Biochemist: What are the starting sequences, and how does the binder sit?

The target, leucine-responsive regulatory protein from Marinomonas spartinae: MRCSETPCWQRLKRLEEEGIITDYQASLDRRKLGFGVMAFVQLTCNQHDADTTQTFEHMIQQCDNVLSCHNTTGEADFLLQVVAKDLDDYRRFVDQVLRKLPGVSAIASNMSLRELKASTRLSL

The starting nanobody, numbered sequentially along its chain: QVQLQESGGGLVQPGGSLRLSCAASGSISDDHVMGWYRQPPGKQREWVATILDPDYPFYADSVKGRFAISRDNAKNTVYLQMNDLKPEDTAVYYCNAWDDGPSSWGQGTQVTVSS

Co-folded model of the target and the binder:
């Protein structure tokens, strides 16, 4: 592929200015960091007022072991991707944090047994 | 359902400190999630801090590093230590509690930060 008259650093800057590139981050191996458990967690909420929603969203964003949180269609309201050191660590997180999130009425955990593909990279 | 009473508000100069207290009329337990909200003049109420039990606090970005929430279940009390206060922190501060049922709210305490 031949580079155009526009230098590569100018192309990167345009992607950043357009918001296509949001940040730069190293890809880390979670098992070498000691996170032996990955779980996909469904949360169902029974309270949706503004104060409850605001607090829920801010609390989730501050949980470093929550890798993602999506508001989804279907029976559950949120789908989380959560890492933990082991099953005891995961159970404590559910009991001490997730069950106490404002508005949460039900929690369903699906443990990841094997990661067949786990990339968020998009092909350019 | 618990009843909540805030105290400790007042007038303070920028850079000063205040400690708010929230007394509960009923027993609070590890199942209660306690928090502080504030309503600045002419604005919607906004979240400030939440504490899960035991020592698991969460803070709004605007107060991180300056405010500290704590709880003492034996005294049925939640605290908000506010340091390095700024004029933007002027608001009525409300204590809040919930577990399985409807949220309980206090009546609020005024904090005014001005020269």
């Amino acid at each position: 592929m031949r580079c155009s008259e526009t230098p590569c650093w100018q192309r990167l800057k345009r992607l950043e200015e357009e918001g296509i590139i949001t940040d730069y981050q190293a890809s880390l191996d979670r098992r070498k960091l000691g996170f032996g458990v990955m779980a996909f967690v469904q949360l169902t909420c029974n309270q949706h007022d503004a104060d409850t929603t605001q607090t829920f969203e801010h609390m989730i964003q501050q949980c470093d072991n929550v890798l993602s949180c999506h508001n989804t269609t279907g029976e559950a309201d949120f789908l989380l991707q959560v890492v933990a050191k082991d099953l005891d660590d995961y159970r404590r997180f559910v009991d001490q944090v997730l069950r106490k999130l404002p508005g949460v009425s039900a929690i369903a955990s699906n443990m990841s047994l094997r990661e067949l593909k786990a990339s968020t990279r998009l092909s350019l | 359902q618990v009843q909540l009473q805030e105290s400790g508000g007042g007038l303070v100069q920028p850079g000063g400190s205040l400690r708010l207290s929230c007394a509960a009329s009923g027993s609070i337990s590890d199942d209660h999630v306690m928090g502080w909200y504030r309503q600045p003049p002419g604005k919607q109420r906004e979240w400030v801090a939440t504490i899960l039990d035991p020592d698991y606090p969460f803070y709004a970005d605007s107060v991180k590093g300056r405010f500290a929430i704590s709880r003492d279940n034996a005294k049925n009390t939640v605290y908000l230590q506010m340091n390095d206060l700024k004029p933007e922190d002027t608001a009525v501060y409300y204590c809040n509690a919930w577990d399985d049922g409807p949220s309980s709210w206090g009546q609020g305490t005024q904090v005014t930060v001005s020269s």

Structural biologist: The structures, and every verdict on binding, come from computation rather than measurement. The nanobody's CDR2 covers a helical surface, with Thr50, Leu52 and Phe58 around the target's Met59. Its Asp30, Val33 and Asp53 meet the target's Lys100, while framework Arg45 forms a salt bridge with the target's Asp51. CDR3 reaches the target's loops at Gln47 and Pro102. This design is the initial baseline.

Biochemist: What does Pro57→Lys in the binder's CDR2 do?

Structural biologist: Predicted binding is essentially unchanged, so the baseline stays. Neither residue engages the target consistently, although the binder's Asp53 loses its backbone hydrogen bond to the target's Lys100.

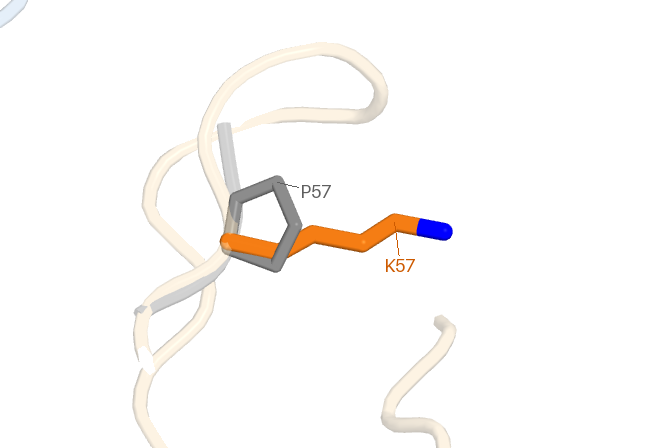
Pro57→Lys, with no target residue near enough to draw; close-ups show old side chains gray, new ones orange and target residues blue. Here and below, any dashes link polar atoms that lie close in one sampled model; the text goes by what most predictions agree on, which may be fewer bonds.

Biochemist: And Ser103→Asn, in CDR3?

Structural biologist: The prediction is level, and serine stays. It has no lasting contact, and the longer asparagine only grazes the target's Gln47 and Thr52.

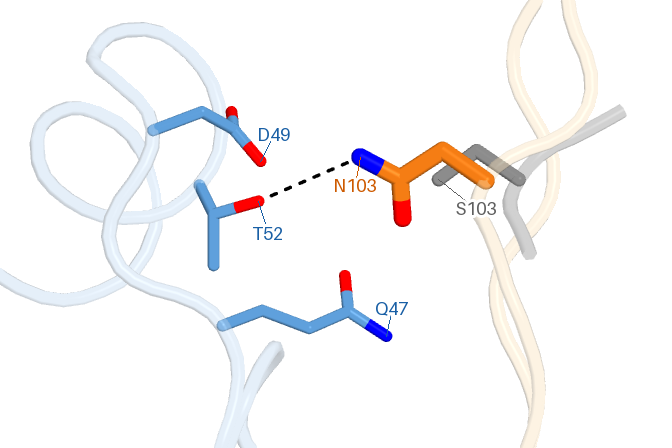
Ser103→Asn with the target's Gln47, Asp49 and Thr52.

Biochemist: What about Asp30→Gln + Phe58→Trp + Tyr59→Asp?

Structural biologist: A large predicted loss, so all are dropped. Originally, the backbones of Asp30 and Tyr59 bond to the target's Lys100 and Gln62, and Phe58 rests against its Met59, Gln62 and Cys63. The mutant cannot be placed reliably, and no single mutation can be blamed.

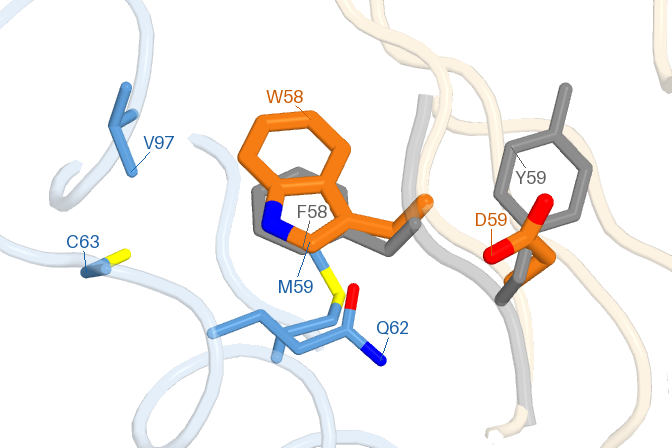
Phe58→Trp + Tyr59→Asp with the target's Met59, Gln62, Cys63 and Val97.

Biochemist: How does Asp30→Glu + Asp53→Glu + Phe58→Ile fare?

Structural biologist: This round also brings a large predicted loss and is discarded. The glutamates keep the charge beside the target's Lys100 but lengthen the side chains, while isoleucine removes the ring beside its Met59. With no trustworthy model of the complex, the cause stays open.

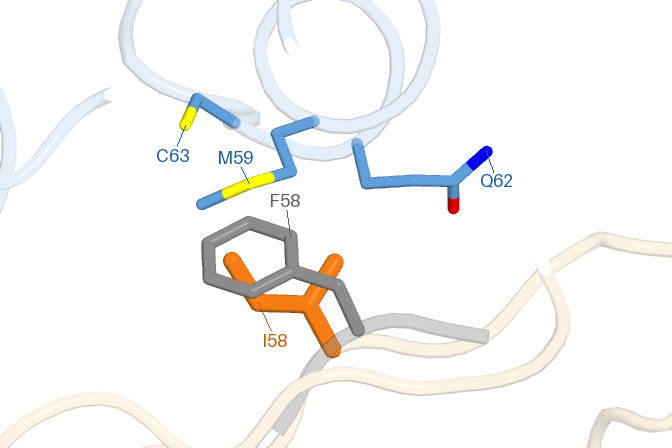
Phe58→Ile with the target's Met59, Gln62 and Cys63.

Biochemist: And Asp30→Phe + Tyr56→Arg + Asp100→Asn?

Structural biologist: Together they give a predicted gain and become the baseline. Position 30 loses its backbone bond to the target's Lys100, and arginine lies against the target's Val97 as tyrosine did. The binder's residue 100 shifts from brushing the target's Gln47 to brushing its Arg99 and Val104. These contacts don't explain the gain.

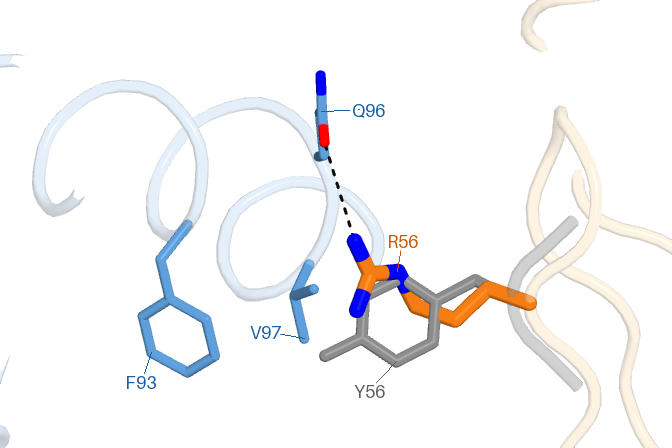
Tyr56→Arg with the target's Phe93, Gln96 and Val97.

Biochemist: What comes of Leu52→Ile + Arg56→Lys + Pro102→Val?

Structural biologist: A predicted loss; the baseline holds. Isoleucine keeps leucine's contacts with the target's Met59 and Lys100 but misses Val97. Lysine still meets Val97 and adds a hydrogen bond to the target's Gln96, while valine gives up proline's faint touch on its Gln47. Poorer hydrophobic packing may contribute, but the effects aren't separated.

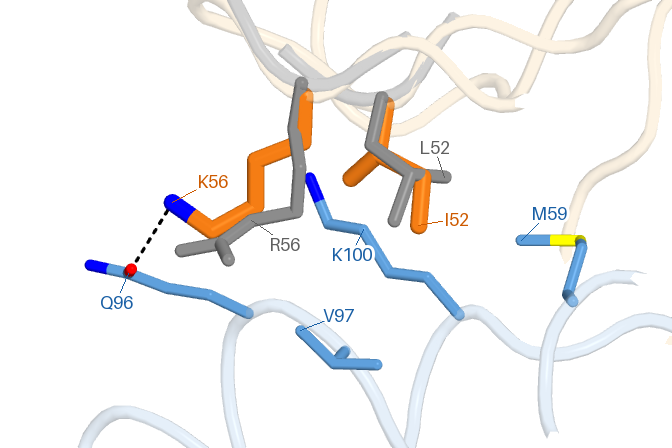
Leu52→Ile + Arg56→Lys with the target's Met59, Gln96, Val97 and Lys100.

Biochemist: What about Trp98→Asp + Asn100→Asp + Gly101→Asp?

Structural biologist: The predicted loss is large, and none is kept. In the baseline, Trp98 bonds to the backbone of the target's Lys100 and leans on its Pro102, while Gly101 bonds to its Gln47. No dependable binding arrangement emerges for the mutant. Removing the ring or crowding negative charge into CDR3 could each be responsible.

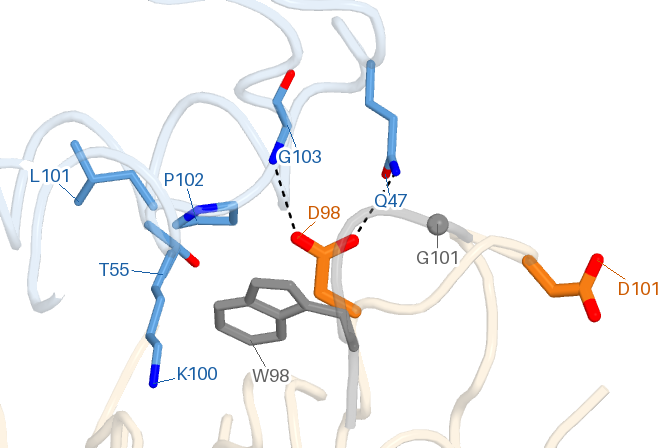
Trp98→Asp + Gly101→Asp with the target's Gln47, Thr55 and Lys100 through Gly103.

Biochemist: And Ser29→Asp, in CDR1?

Structural biologist: No appreciable change is predicted, so serine remains. Neither residue holds on to the target, though neighboring Phe30 picks up a backbone bond to the target's Lys100.

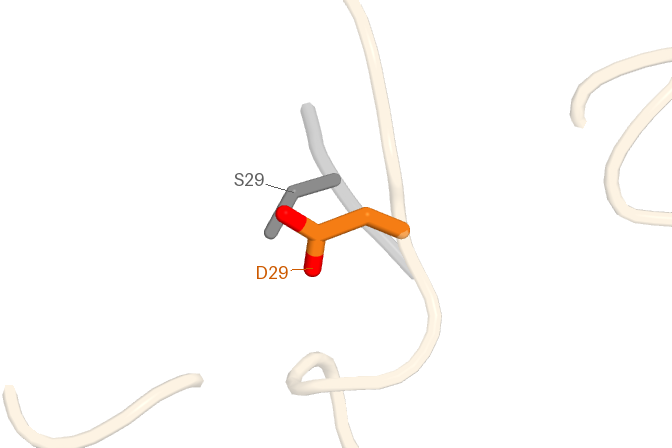
Ser29→Asp, with no target residue close enough to show.

Biochemist: What happens with Thr50→Trp?

Structural biologist: It is rejected with a large predicted loss. Threonine sits against the target's Met59, whereas the tryptophan version finds no convincing fit. There is probably too little room against that helix for so big a ring.

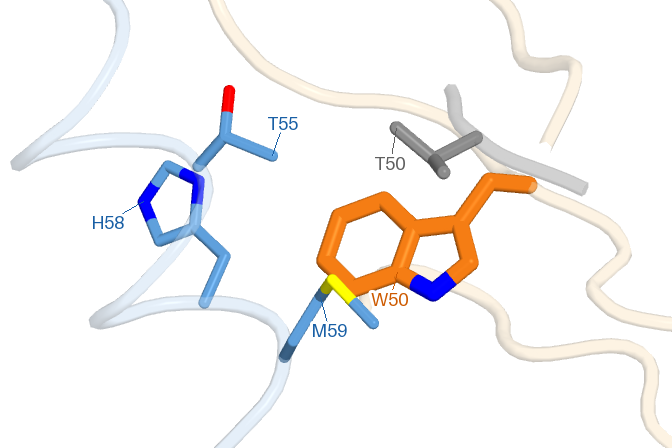
Thr50→Trp with the target's Thr55, His58 and Met59.

Biochemist: And Val33→Thr?

Structural biologist: That is a predicted gain, and it joins the baseline. Valine simply touches the target's Lys100; threonine, similar in shape but bearing a hydroxyl, hydrogen-bonds to that residue's backbone. The binder's Phe30 also bonds to Lys100, and its Trp98 settles against the target's Lys100 and Leu101, although Trp47 loses packing with the target's Gln54. The hydroxyl plausibly helps seat the binder on this stretch.

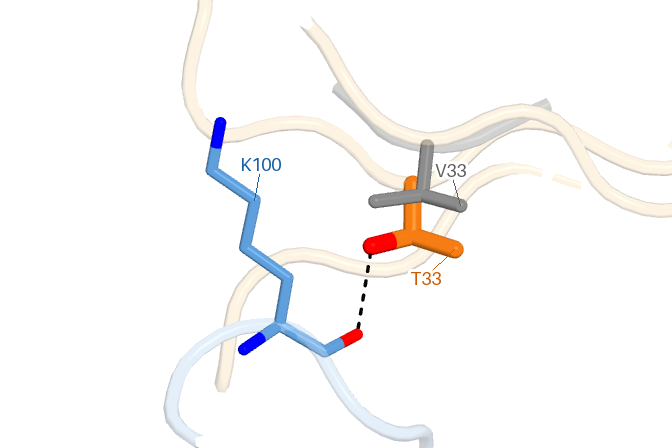
Val33→Thr with the target's Lys100.

Biochemist: What does the binder's Pro102→Arg do?

Structural biologist: It produces a predicted loss, so proline stays. Proline only skims the target's Gln47, and arginine finds no regular partner. The binder's Trp47 gains the target's Met59, but the new Phe30 and Trp98 contacts disappear. Proline may matter mainly by shaping CDR3.

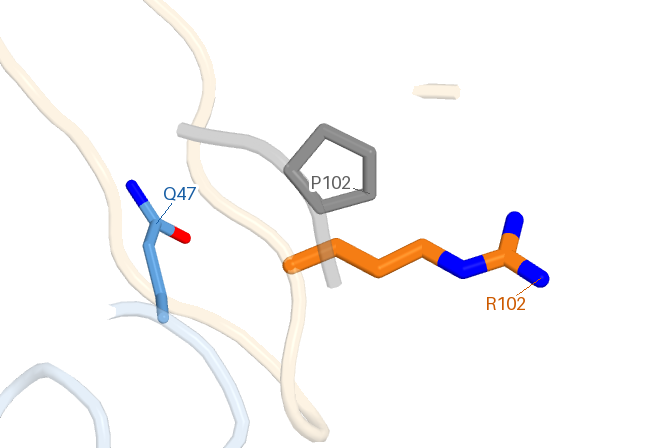
The binder's Pro102→Arg with the target's Gln47.

Biochemist: How about Phe58→Leu?

Structural biologist: A large predicted loss keeps phenylalanine in place. Its ring spans the target's Met59, Gln62 and Cys63, while leucine reaches only Met59. Framework contacts rearrange, and the binder's Asp53 and Tyr59 lose their backbone bonds. Hydrophobicity alone seems insufficient; the ring's size and shape probably count.

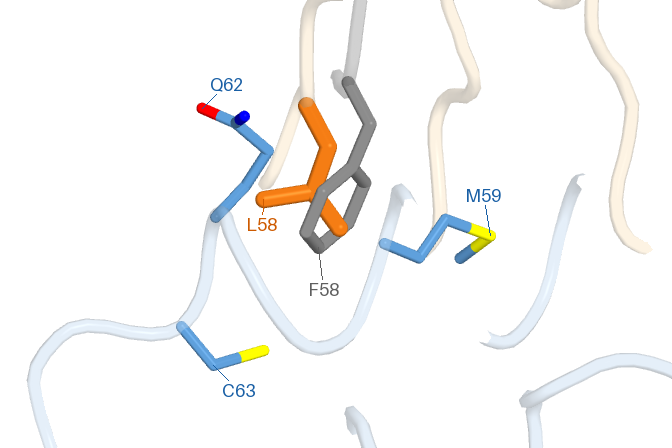
Phe58→Leu with the target's Met59, Gln62 and Cys63.

Biochemist: And Gly101→Gln?

Structural biologist: Predicted binding holds steady, and glycine stays. Its backbone bond to the target's Gln47 fades to a light touch, and Phe30's bond goes too, at little apparent cost.

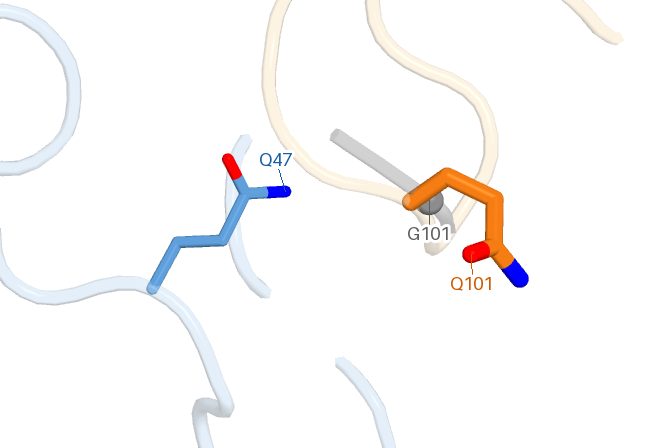
Gly101→Gln with the target's Gln47.

Biochemist: What about Gly101→Asn?

Structural biologist: Again the prediction is neutral, leaving the baseline alone. Asparagine preserves the backbone bond to the target's Gln47, though Phe30's bond and some Trp98 packing are lost. This position appears to tolerate a polar amide.

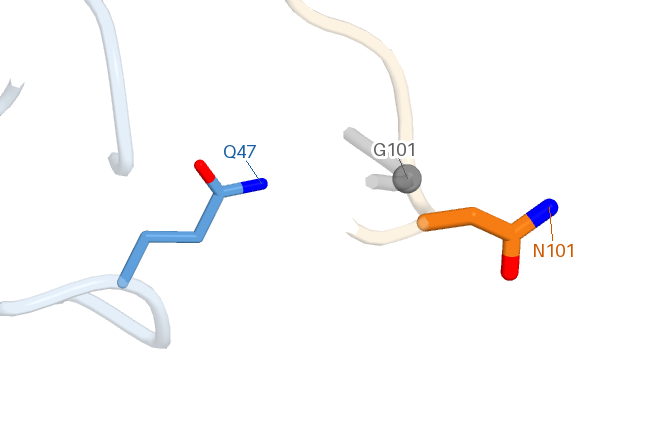
Gly101→Asn with the target's Gln47.

Biochemist: And Phe30→Asp, restoring the starting residue?

Structural biologist: The reversal yields a predicted gain and is carried forward. Both residues bond through their backbone to the target's Lys100, so aspartate's advantage may be its negative charge near that lysine. The binder's Asp53 loses its backbone bond but has a salt bridge to the same lysine. Its Arg56 shifts from the target's Val97 to Gln96, and Trp47 gains the target's Met59. Round five's gain may therefore have come from the other mutations.

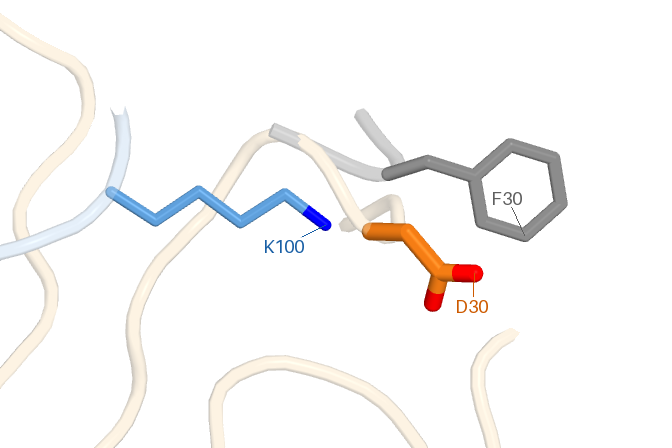
Phe30→Asp with the target's Lys100.

Biochemist: What does Ser103→Asn do on this baseline?

Structural biologist: It makes no real predicted difference and isn't adopted. Serine now hydrogen-bonds to the target's Gln47, and asparagine bonds to both Gln47 and Thr52. An added hydrogen bond need not help, perhaps because it replaces one to water.

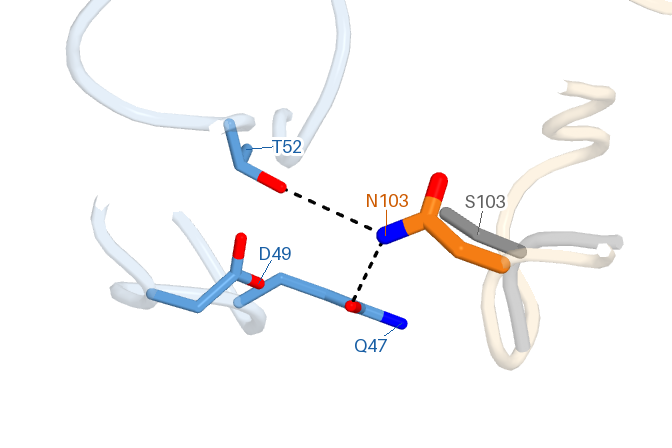
Ser103→Asn beside the target's Gln47, Asp49 and Thr52.

Biochemist: And Asp53→Thr + Arg56→Tyr + Gly101→Ile?

Structural biologist: The set is dropped after a predicted loss. Threonine cannot make the salt bridge to the target's Lys100, and tyrosine lies against its Gln96 and Val97 without arginine's hydrogen bond to Gln96. Isoleucine loses the backbone bond to the target's Gln47, and the binder's Trp98 sheds much of its packing. Any of these could contribute.

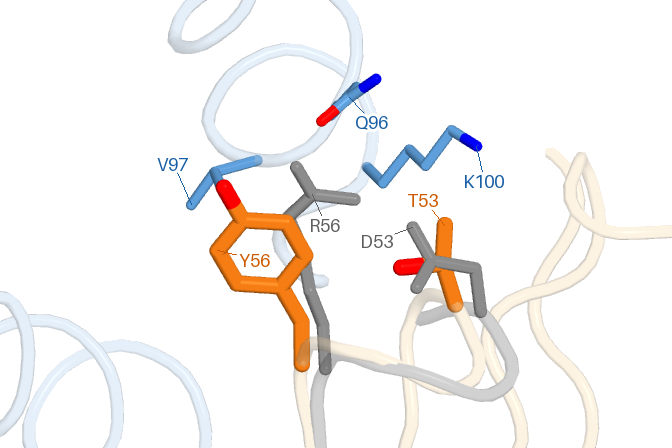
Asp53→Thr + Arg56→Tyr with the target's Gln96, Val97 and Lys100.

Biochemist: What about Gly101→Ile alone?

Structural biologist: That too is a predicted loss, so glycine remains. The bond to the target's Gln47 dwindles to a graze, and Trp98 leaves the target's Val104, though Arg56 regains its Val97. Glutamine lost the same bond without a clear penalty, so isoleucine's branched, nonpolar side chain may be what suits this loop poorly.

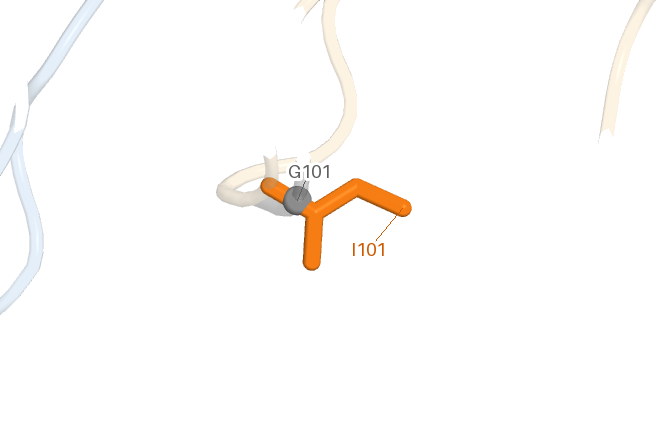
Gly101→Ile, with no target residue near enough to appear.

Biochemist: Which design comes out best overall?

Structural biologist: The baseline from round fifteen, carrying Val33→Thr + Tyr56→Arg + Asp100→Asn. It shows a large predicted gain over the start, with a confidently modelled interface.

Its sequence: QVQLQESGGGLVQPGGSLRLSCAASGSISDDHTMGWYRQPPGKQREWVATILDPDRPFYADSVKGRFAISRDNAKNTVYLQMNDLKPEDTAVYYCNAWDNGPSSWGQGTQVTVSS

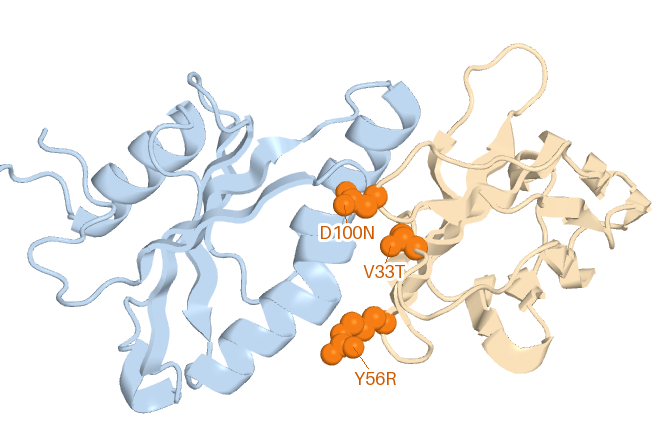
The final complex, with the target pale blue, the binder pale orange and side chains that differ from the start as orange spheres.

Biochemist: So what does this target want from a binder?

Structural biologist: The predictions favor a close fit around the target's Met59, with phenylalanine at binder position 58 and a compact threonine at 50. Leu52 and Trp47 complete that patch, while Tyr37, Arg45 and Trp105 meet the target's Asp51, though these framework residues are never varied.

Around the target's Lys100, they favor a hydroxyl at binder position 33 to bond with the backbone, and aspartate at 30. The binder's Asp53 supplies a salt bridge, and its Trp98 covers the target's Lys100 through Val104, but neither is tested alone. The binder's Arg56, which bonds to the target's Gln96, and its Asn100 arrive together, so their shares are unknown.

In the binder's CDR3, the predictions favor keeping Pro102, with glycine or a polar amide at 101. They argue against great bulk at 50, leucine in place of the ring at 58, isoleucine at 101 and arginine at 102.